Client: The target is a tetratricopeptide repeat protein from Oxalobacteraceae: MATTLSTLDHAELRQLAVNASAAGDDGAAIVYFKEAASRPDASGTTHFLLGAHYAQIRMYDRAAAEMESALALDPGLSIARFQLGLLWLTNGNAERATTVLSSLQDLPGSDPLRLFGQGLILLAQNQLPEASAALAKGIELNHTNLALNKDMQMFIDDIAKAIEAGPAPSAVPVPAAAADAVVDDNPYHRHLLMSAYGGTLPK

The starting design is a 78-residue minibinder: MTERERRFAIANEILRAWFDEIDDDPEDDRAAIRRTARKHGYPDTDEMIDAVLEVKRERREDPFLFSADGPRAAFGLA

The predicted pose of the binder on its target:
């Protein structure tokens, strides 16, 4: 181990990280992803997967930082953009969430991430019925990343509970937690790793 | 804040520091985590390290769909 990381290339390190992730060894996965991400030929996908692993272990500030790095290398990595927007929305930063999600609206109408992004933007605006409708339509179109559908259905179910419970819609649907606080127990973040692997990995 | 809650808050900080600083796959996670706790001035008792390992396991195994506090807590609706 001690001499092997420096002798491995980016592709080998990423494969070791993916194997460690599949085996449930979060420490090894993060070690290998960190080394892969440090290489000059690191891809946006490598940073995105590292970010998803940080989210799995509830290190949400590190997750967001890695997803920003992923977008710097690959601005068109729509799943990273979506997950970064989700992280900021659930951290109470509706403005940052809306900003990062806005370019998803440029995607084709058949792309589920366009609708999921729209749903989260509407949720950030406290437009609960409209948010729920957009998320549901995205689920109808999404046949390839089923883990993401489960996450979106959770939002739909909780929107329905919020409407039934009767709190008046407000301009800030995200928790009143301080904007600089990361929500450690946010269940929406626990499934980001599965949705990261549920899509087709770029080469 | 209860003593259990305080212990688990510290355990979360130790686990975060360990993941943040790990640069080598340790043969013994328990020993490595204890060194991290000591380095940062946290308790390194067996009880504390057990709490860190419990948090680590929970984060891997806790099914998202069964959380009673789920999205309402995240949106301040709980």
């Amino acid at each position: 181990m001690a001499t092997t990381l420096s002798t491995l290339d980016h592709a080998e390190l990423r494969q070791l990280a993916v194997n460690a992730s599949a085996a449930g060894d979060d420490g090894a996965a993060i070690v290998y992803f960190k080394e892969a991400a440090s290489r000059p030929d690191a891809s946006g996908t490598t940073h995105f997967l590292l970010g998803a692993h940080y989210a799995q272990i509830r290190m949400y500030d590190r997750a967001a930082a890695e997803m920003e790095s992923a977008l710097a290398l690959d601005p068109g990595l729509s799943i990273a953009r979506f997950q970064l927007g989700l992280l900021w929305l659930t951290n109470g930063n509706a403005e940052r969430a809306t900003t990062v999600l806005s370019s998803l609206q440029d995607l084709p109408g058949s792309d589920p991430l366009r609708l999921f992004g729209q749903g989260l933007i509407l949720l950030a605006q406290n437009q609960l019925p409209e948010a729920s409708a957009a998320l549901a339509k995205g689920i109808e179109l999404n046949h390839t990343n089923l883990a993401l559908n489960k996450d979106m259905q959770m939002f739909i179910d909780d929107i329905a509970k919020a409407i039934e419970a009767g709190p008046a819609p407000s301009a800030v649907p995200v928790p009143a937690a301080a904007a600089d606080a990361v929500v450690d127990d946010n269940p929406y973040h626990r499934h980001l790793l599965m949705s990261a692997y549920g899509g087709t990995l770029p080469k | 804040m209860t003593e259990r809650e305080r212990r688990f808050a510290i355990a979360n900080e130790i686990l975060r520091a360990w993941f943040d600083e790990i640069d080598d796959d340790p043969e013994d996670d328990r020993a490595a985590i204890r060194r991290t706790a000591r380095k940062h001035g946290y308790p390194d008792t067996d009880e504390m390290i057990d709490a860190v390992l419990e948090v680590k396991r929970e984060r891997r195994e806790d099914p998202f769909l069964f959380s009673a506090d789920g999205p309402r807590a995240a949106f301040g609706l709980a």

How does it sit?

Consultant: Structures and outcomes here are computed, not measured, with each effect coming from a comparison of predicted interfaces. On binder helix 1, F19 rests against target D26, I30, I57 and M59, while D20 forms a salt bridge with target R62. The binder's I22, in the following loop, meets target G27 and V31. Helix 3 lies by target I57 and R58, and binder F64, P71 and F75 reach the region around target M154 and F155.

Client: With that as the reference, the first trial is D25S. This binder loop aspartate lies near the target's own D25. What happens?

Consultant: The modelled interface is about the same, so the reference stays. Serine removes the like-charge pairing but finds no steady partner, which suggests that relieving the repulsion alone is worth little.

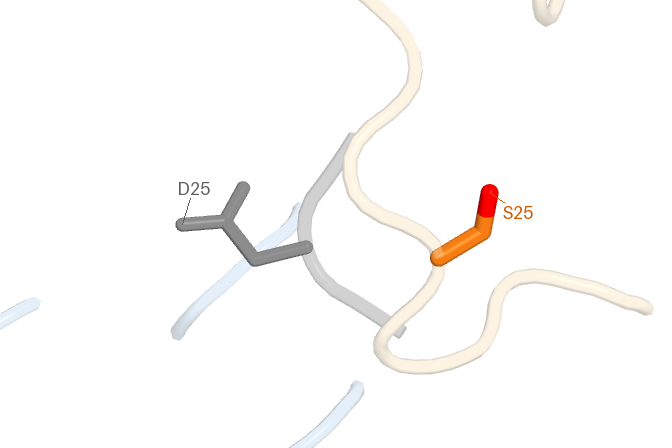
D25S, with the old binder laid onto the new pose, the old side chain gray and the new orange; target residues, blue in other close-ups, are too distant to appear. Dashes in these pictures mark polar contacts in a single prediction; the discussion ignores those that don't recur across predictions.

Client: What about F19L/D20E? Binder F19 occupies the patch around target I30, and D20 bonds to target K34 and R62.

Consultant: The modelled interface deteriorates. No reliable pose emerges, so the new contacts are unknown. Leucine may fill the patch less well than a ring, but this trial cannot separate the mutations.

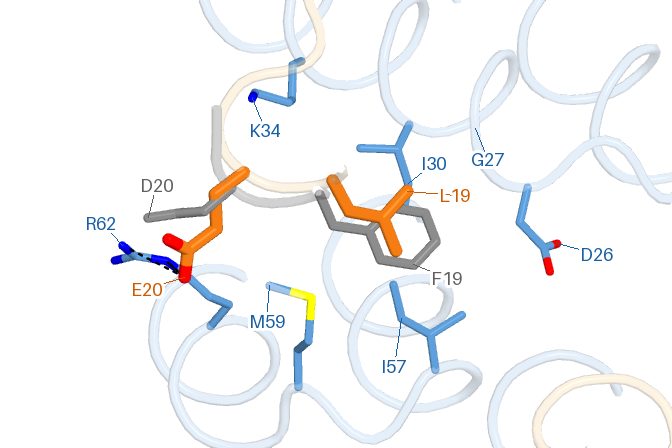
F19L/D20E with target D26, I30, K34, I57, M59 and R62.

Client: And D24V/F75L? Binder loop residue D24 grazes target M1 and V31, while F75, on helix 4, leans on target L123 and F155.

Consultant: This pair makes the modelled interface deteriorate, leaving the binder's placement uncertain. Lost aromatic surface or an altered loop could each be responsible.

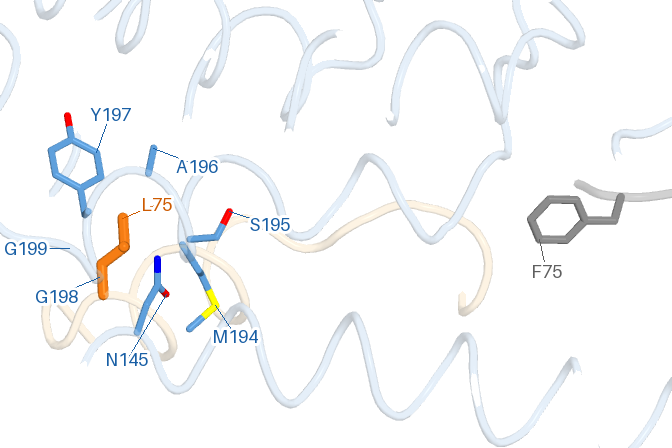
F75L, with the variant laid onto the earlier design's pose, beside target N145 and M194 through G199.

Client: How does E58L/F64N fare? Binder E58, on helix 3, brushes target R58, and loop residue F64 nestles among target M154, P187, Y188, R190 and H191.

Consultant: The modelled interface deteriorates, with no dependable pose. Swapping a well-packed ring for a small polar group is a plausible cause, though E58L may contribute.

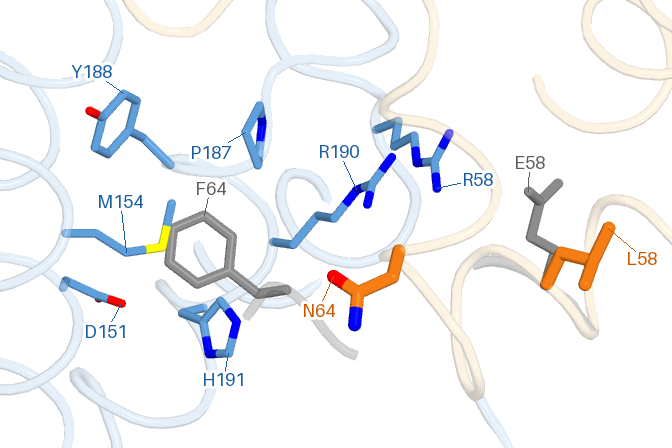
E58L/F64N, with the variant laid onto the earlier design's pose, beside target R58, M154, P187, Y188, R190 and H191.

Client: What does D25P do, at the binder aspartate facing target D25?

Consultant: The modelled interface improves greatly, and this becomes the reference. Proline settles against target A28, V31 and Y32. The pose shifts, bringing binder F75 onto target T45 and F48, and binder L77 onto target V18. Since serine also removes the charge without benefit, the gain probably comes from proline's nonpolar ring or its stiffening of the loop.

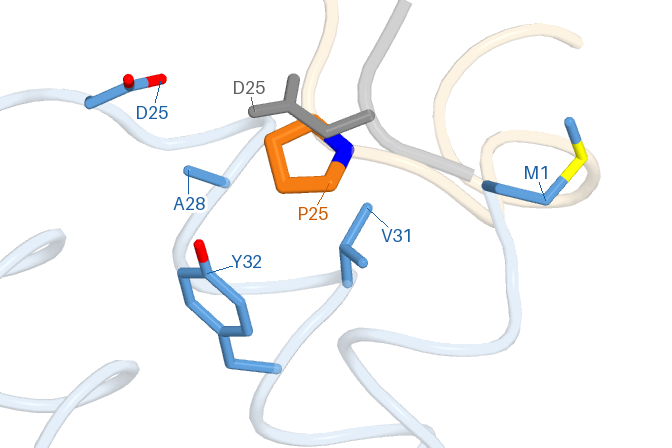
D25P with target M1, D25, A28, V31 and Y32.

Client: Next is F19Y/A68I. Binder F19 still sits in its patch, and A68, on helix 4, touches target H53 and makes a backbone hydrogen bond with target Q56.

Consultant: The modelled interface improves, so both mutations join D25P in the reference. Tyrosine keeps the ring's contacts and adds a hydrogen bond to target D26, while isoleucine spreads across target A52, H53 and Q56. Binder K56 also replaces R60 as the salt-bridge partner of target D26. Fuller packing, the new hydrogen bond or both could explain the gain.

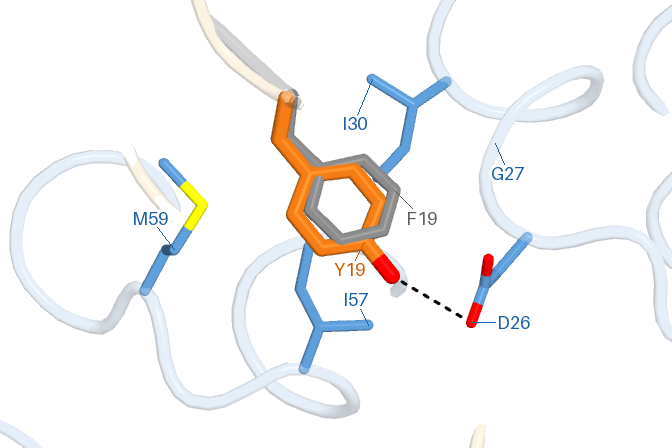
F19Y with target D26, G27, I30, I57 and M59.

Client: What about D20E alone, at the binder aspartate that pairs with target R62 and has a backbone hydrogen bond to target K34?

Consultant: It leaves the modelled interface essentially unchanged and is not kept. Glutamate preserves both interactions and adds packing against target M59 and R62. That tolerance points to F19L as the problem in the earlier pair, although the reference has since changed.

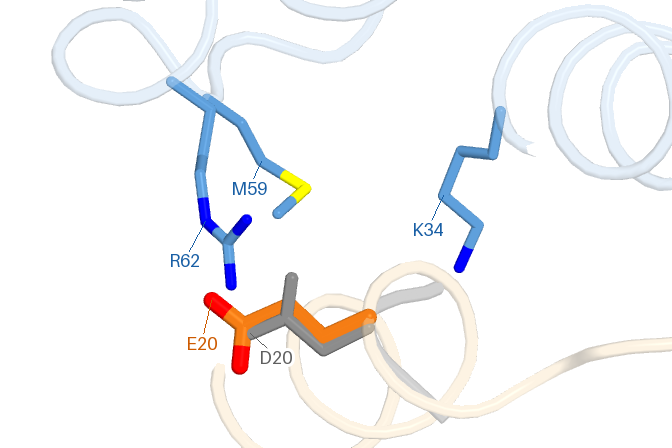
D20E with target K34, M59 and R62.

Client: And D24N? This binder loop residue now only skims target V31.

Consultant: The modelled interface holds level, and the reference stands. Asparagine makes only glancing contact with target A2, T3, L5 and V31, so the position seems peripheral.

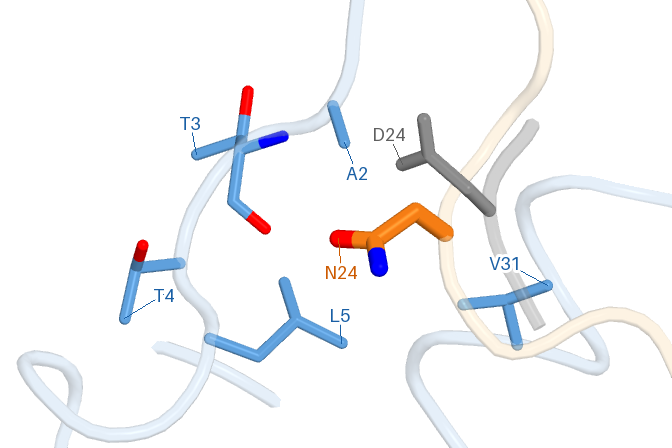
D24N with target A2, T3, T4, L5 and V31.

Client: How about R16N? On binder helix 1, R16 lies against target M59, forms a salt bridge with target D61 and sits near target R62.

Consultant: Here the modelled interface improves, and R16N enters the reference. Asparagine hardly reaches target M59, and the pose shifts. Binder Y19 gains contact with target G27, binder I22 with target I30, and binder R60 bonds to the backbone of target S21. Y19 loses its hydrogen bond to target D26, and both Y19 and I22 lose theirs to target K34. Perhaps removing bulk and positive charge beside target R62 outweighs the lost bonds and salt bridge.

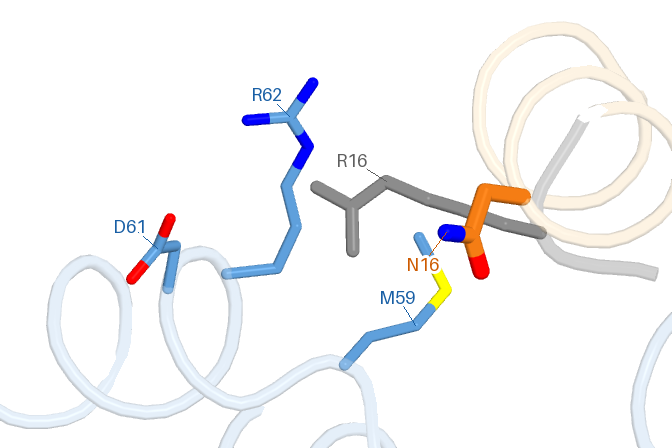
R16N with target M59, D61 and R62.

Client: What comes of G70T? This glycine on binder helix 4 is just within reach of target N145 and A147.

Consultant: There is no real change in the modelled interface, so glycine stays. Threonine hydrogen-bonds with target N145, A147, L148 and D151, while binder F64 loses target M154. The new bonds may merely repay that loss and the cost of displacing water.

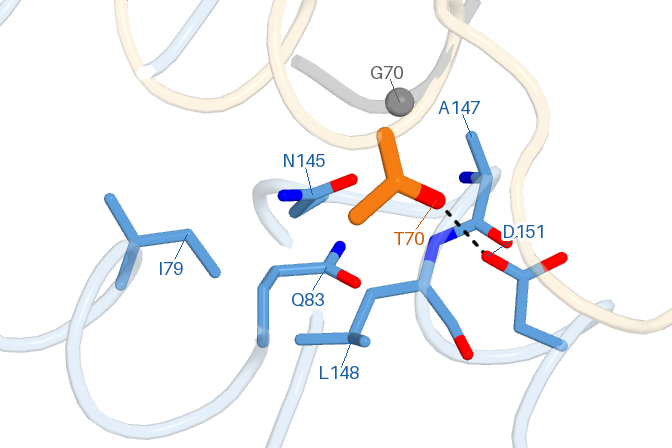
G70T with target N145, A147, L148 and D151.

Client: And D20L/I22M? Binder D20 pairs with target R62, and I22 now covers target G27, I30 and V31.

Consultant: Together they make the modelled interface deteriorate. Leucine touches target M59 and R62 but cannot form the salt bridge, and methionine keeps target G27 and V31 but misses I30. Either loss could matter.

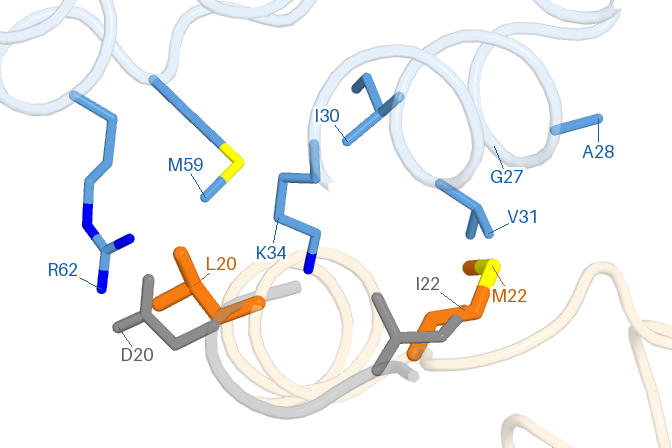
D20L/I22M with target G27, I30, V31, K34, M59 and R62.

Client: What about Y19F? The binder's tyrosine rests on target D26, G27, I30, I57 and M59.

Consultant: The modelled interface is much the same, and the reference keeps tyrosine. Phenylalanine retains all those contacts except target G27, so the ring appears to matter more than the hydroxyl. This hints that A68I drives the earlier paired gain, but only tentatively, because the tyrosine's hydrogen bond is already absent from this reference.

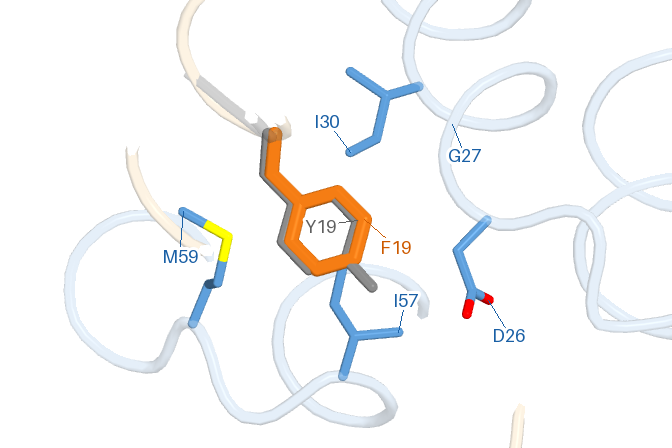
Y19F with target D26, G27, I30, I57 and M59.

Client: How does R59F do? On binder helix 3, R59 lies along target I57 and R58 and hydrogen-bonds with both.

Consultant: The modelled interface deteriorates. Phenylalanine still touches both residues, but the hydrogen bonds disappear and the pose shifts, separating binder I22 from target I30. The backbone of target I57 probably favors a hydrogen-bond donor, which this ring lacks.

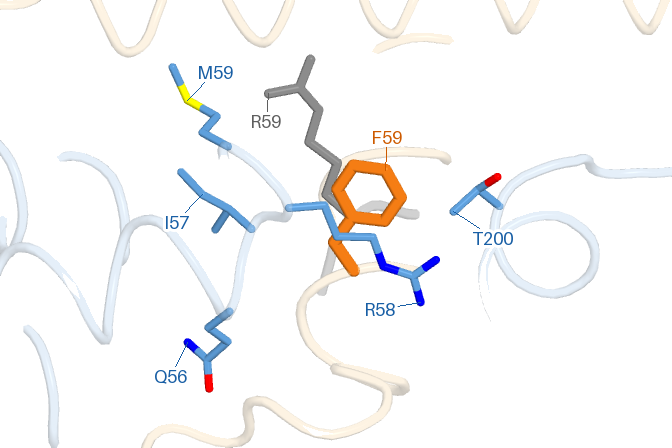
R59F with target Q56, I57, R58 and M59.

Client: And I22M alone, replacing the binder isoleucine on target G27, I30 and V31?

Consultant: With this single mutation, the modelled interface deteriorates. Methionine again misses target I30, the pose moves, and binder P25 loses target Y32. A compact, branched side chain seems to fit this helix surface better. I22M could therefore account for the result with D20L, whose own effect remains unknown.

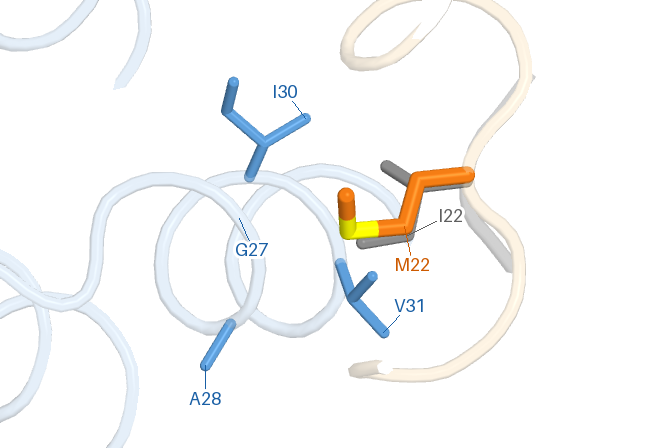
I22M with target G27, A28, I30 and V31.

Client: What about L77A? In the binder's tail, L77 touches target V18 and makes a backbone hydrogen bond with target Q15.

Consultant: The modelled interface comes out about even, and leucine stays. Alanine has no lasting contact and the pose shifts, suggesting that the tail's contacts are dispensable.

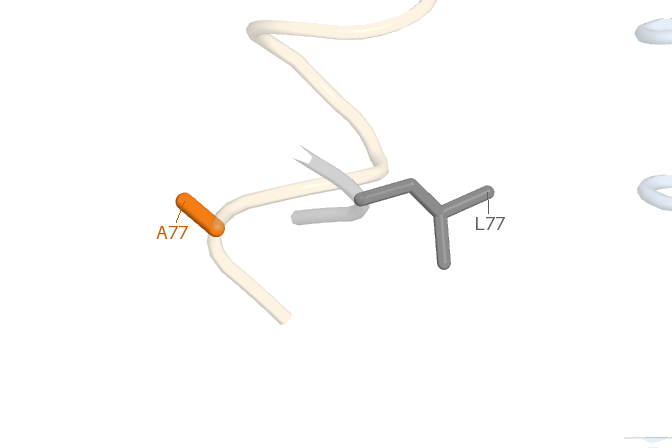
L77A, with the old binder laid onto the new pose and no target residue near enough to draw.

Client: Which design ranks best overall?

Consultant: The one carrying R16N/F19Y/D25P/A68I. Its modelled interface improves greatly on the start and is predicted with confidence. Its sequence is: MTERERRFAIANEILNAWYDEIDDPPEDDRAAIRRTARKHGYPDTDEMIDAVLEVKRERREDPFLFSIDGPRAAFGLA

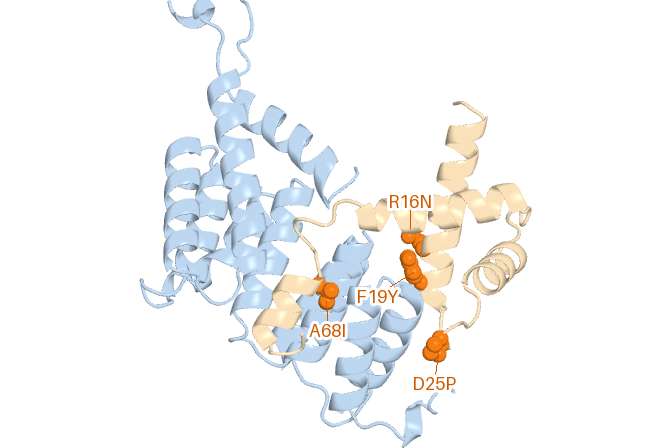
The whole final complex, with the target pale blue, the binder pale orange and the R16N/F19Y/D25P/A68I side chains as orange spheres.

Client: So what does this target want from a binder?

Consultant: The predictions favor close nonpolar packing along the target helix from G27 to Y32, with proline at binder position 25, isoleucine at 22 and an aromatic ring at 19. Nearby, they favor asparagine over arginine at binder position 16, accept either acidic residue at 20 opposite target R62, and prefer arginine at 59 for the backbone of target I57.

On a second surface, binder F66, I68, P71 and F75 supply hydrophobic contacts around target F48, A52 and L86, though no trial isolates their contributions. The predictions argue against methionine at binder position 22 and phenylalanine at 59 and, less certainly, against giving up the rings at 19, 64 and 75. Extra hydrogen bonds at position 70 bring no predicted gain.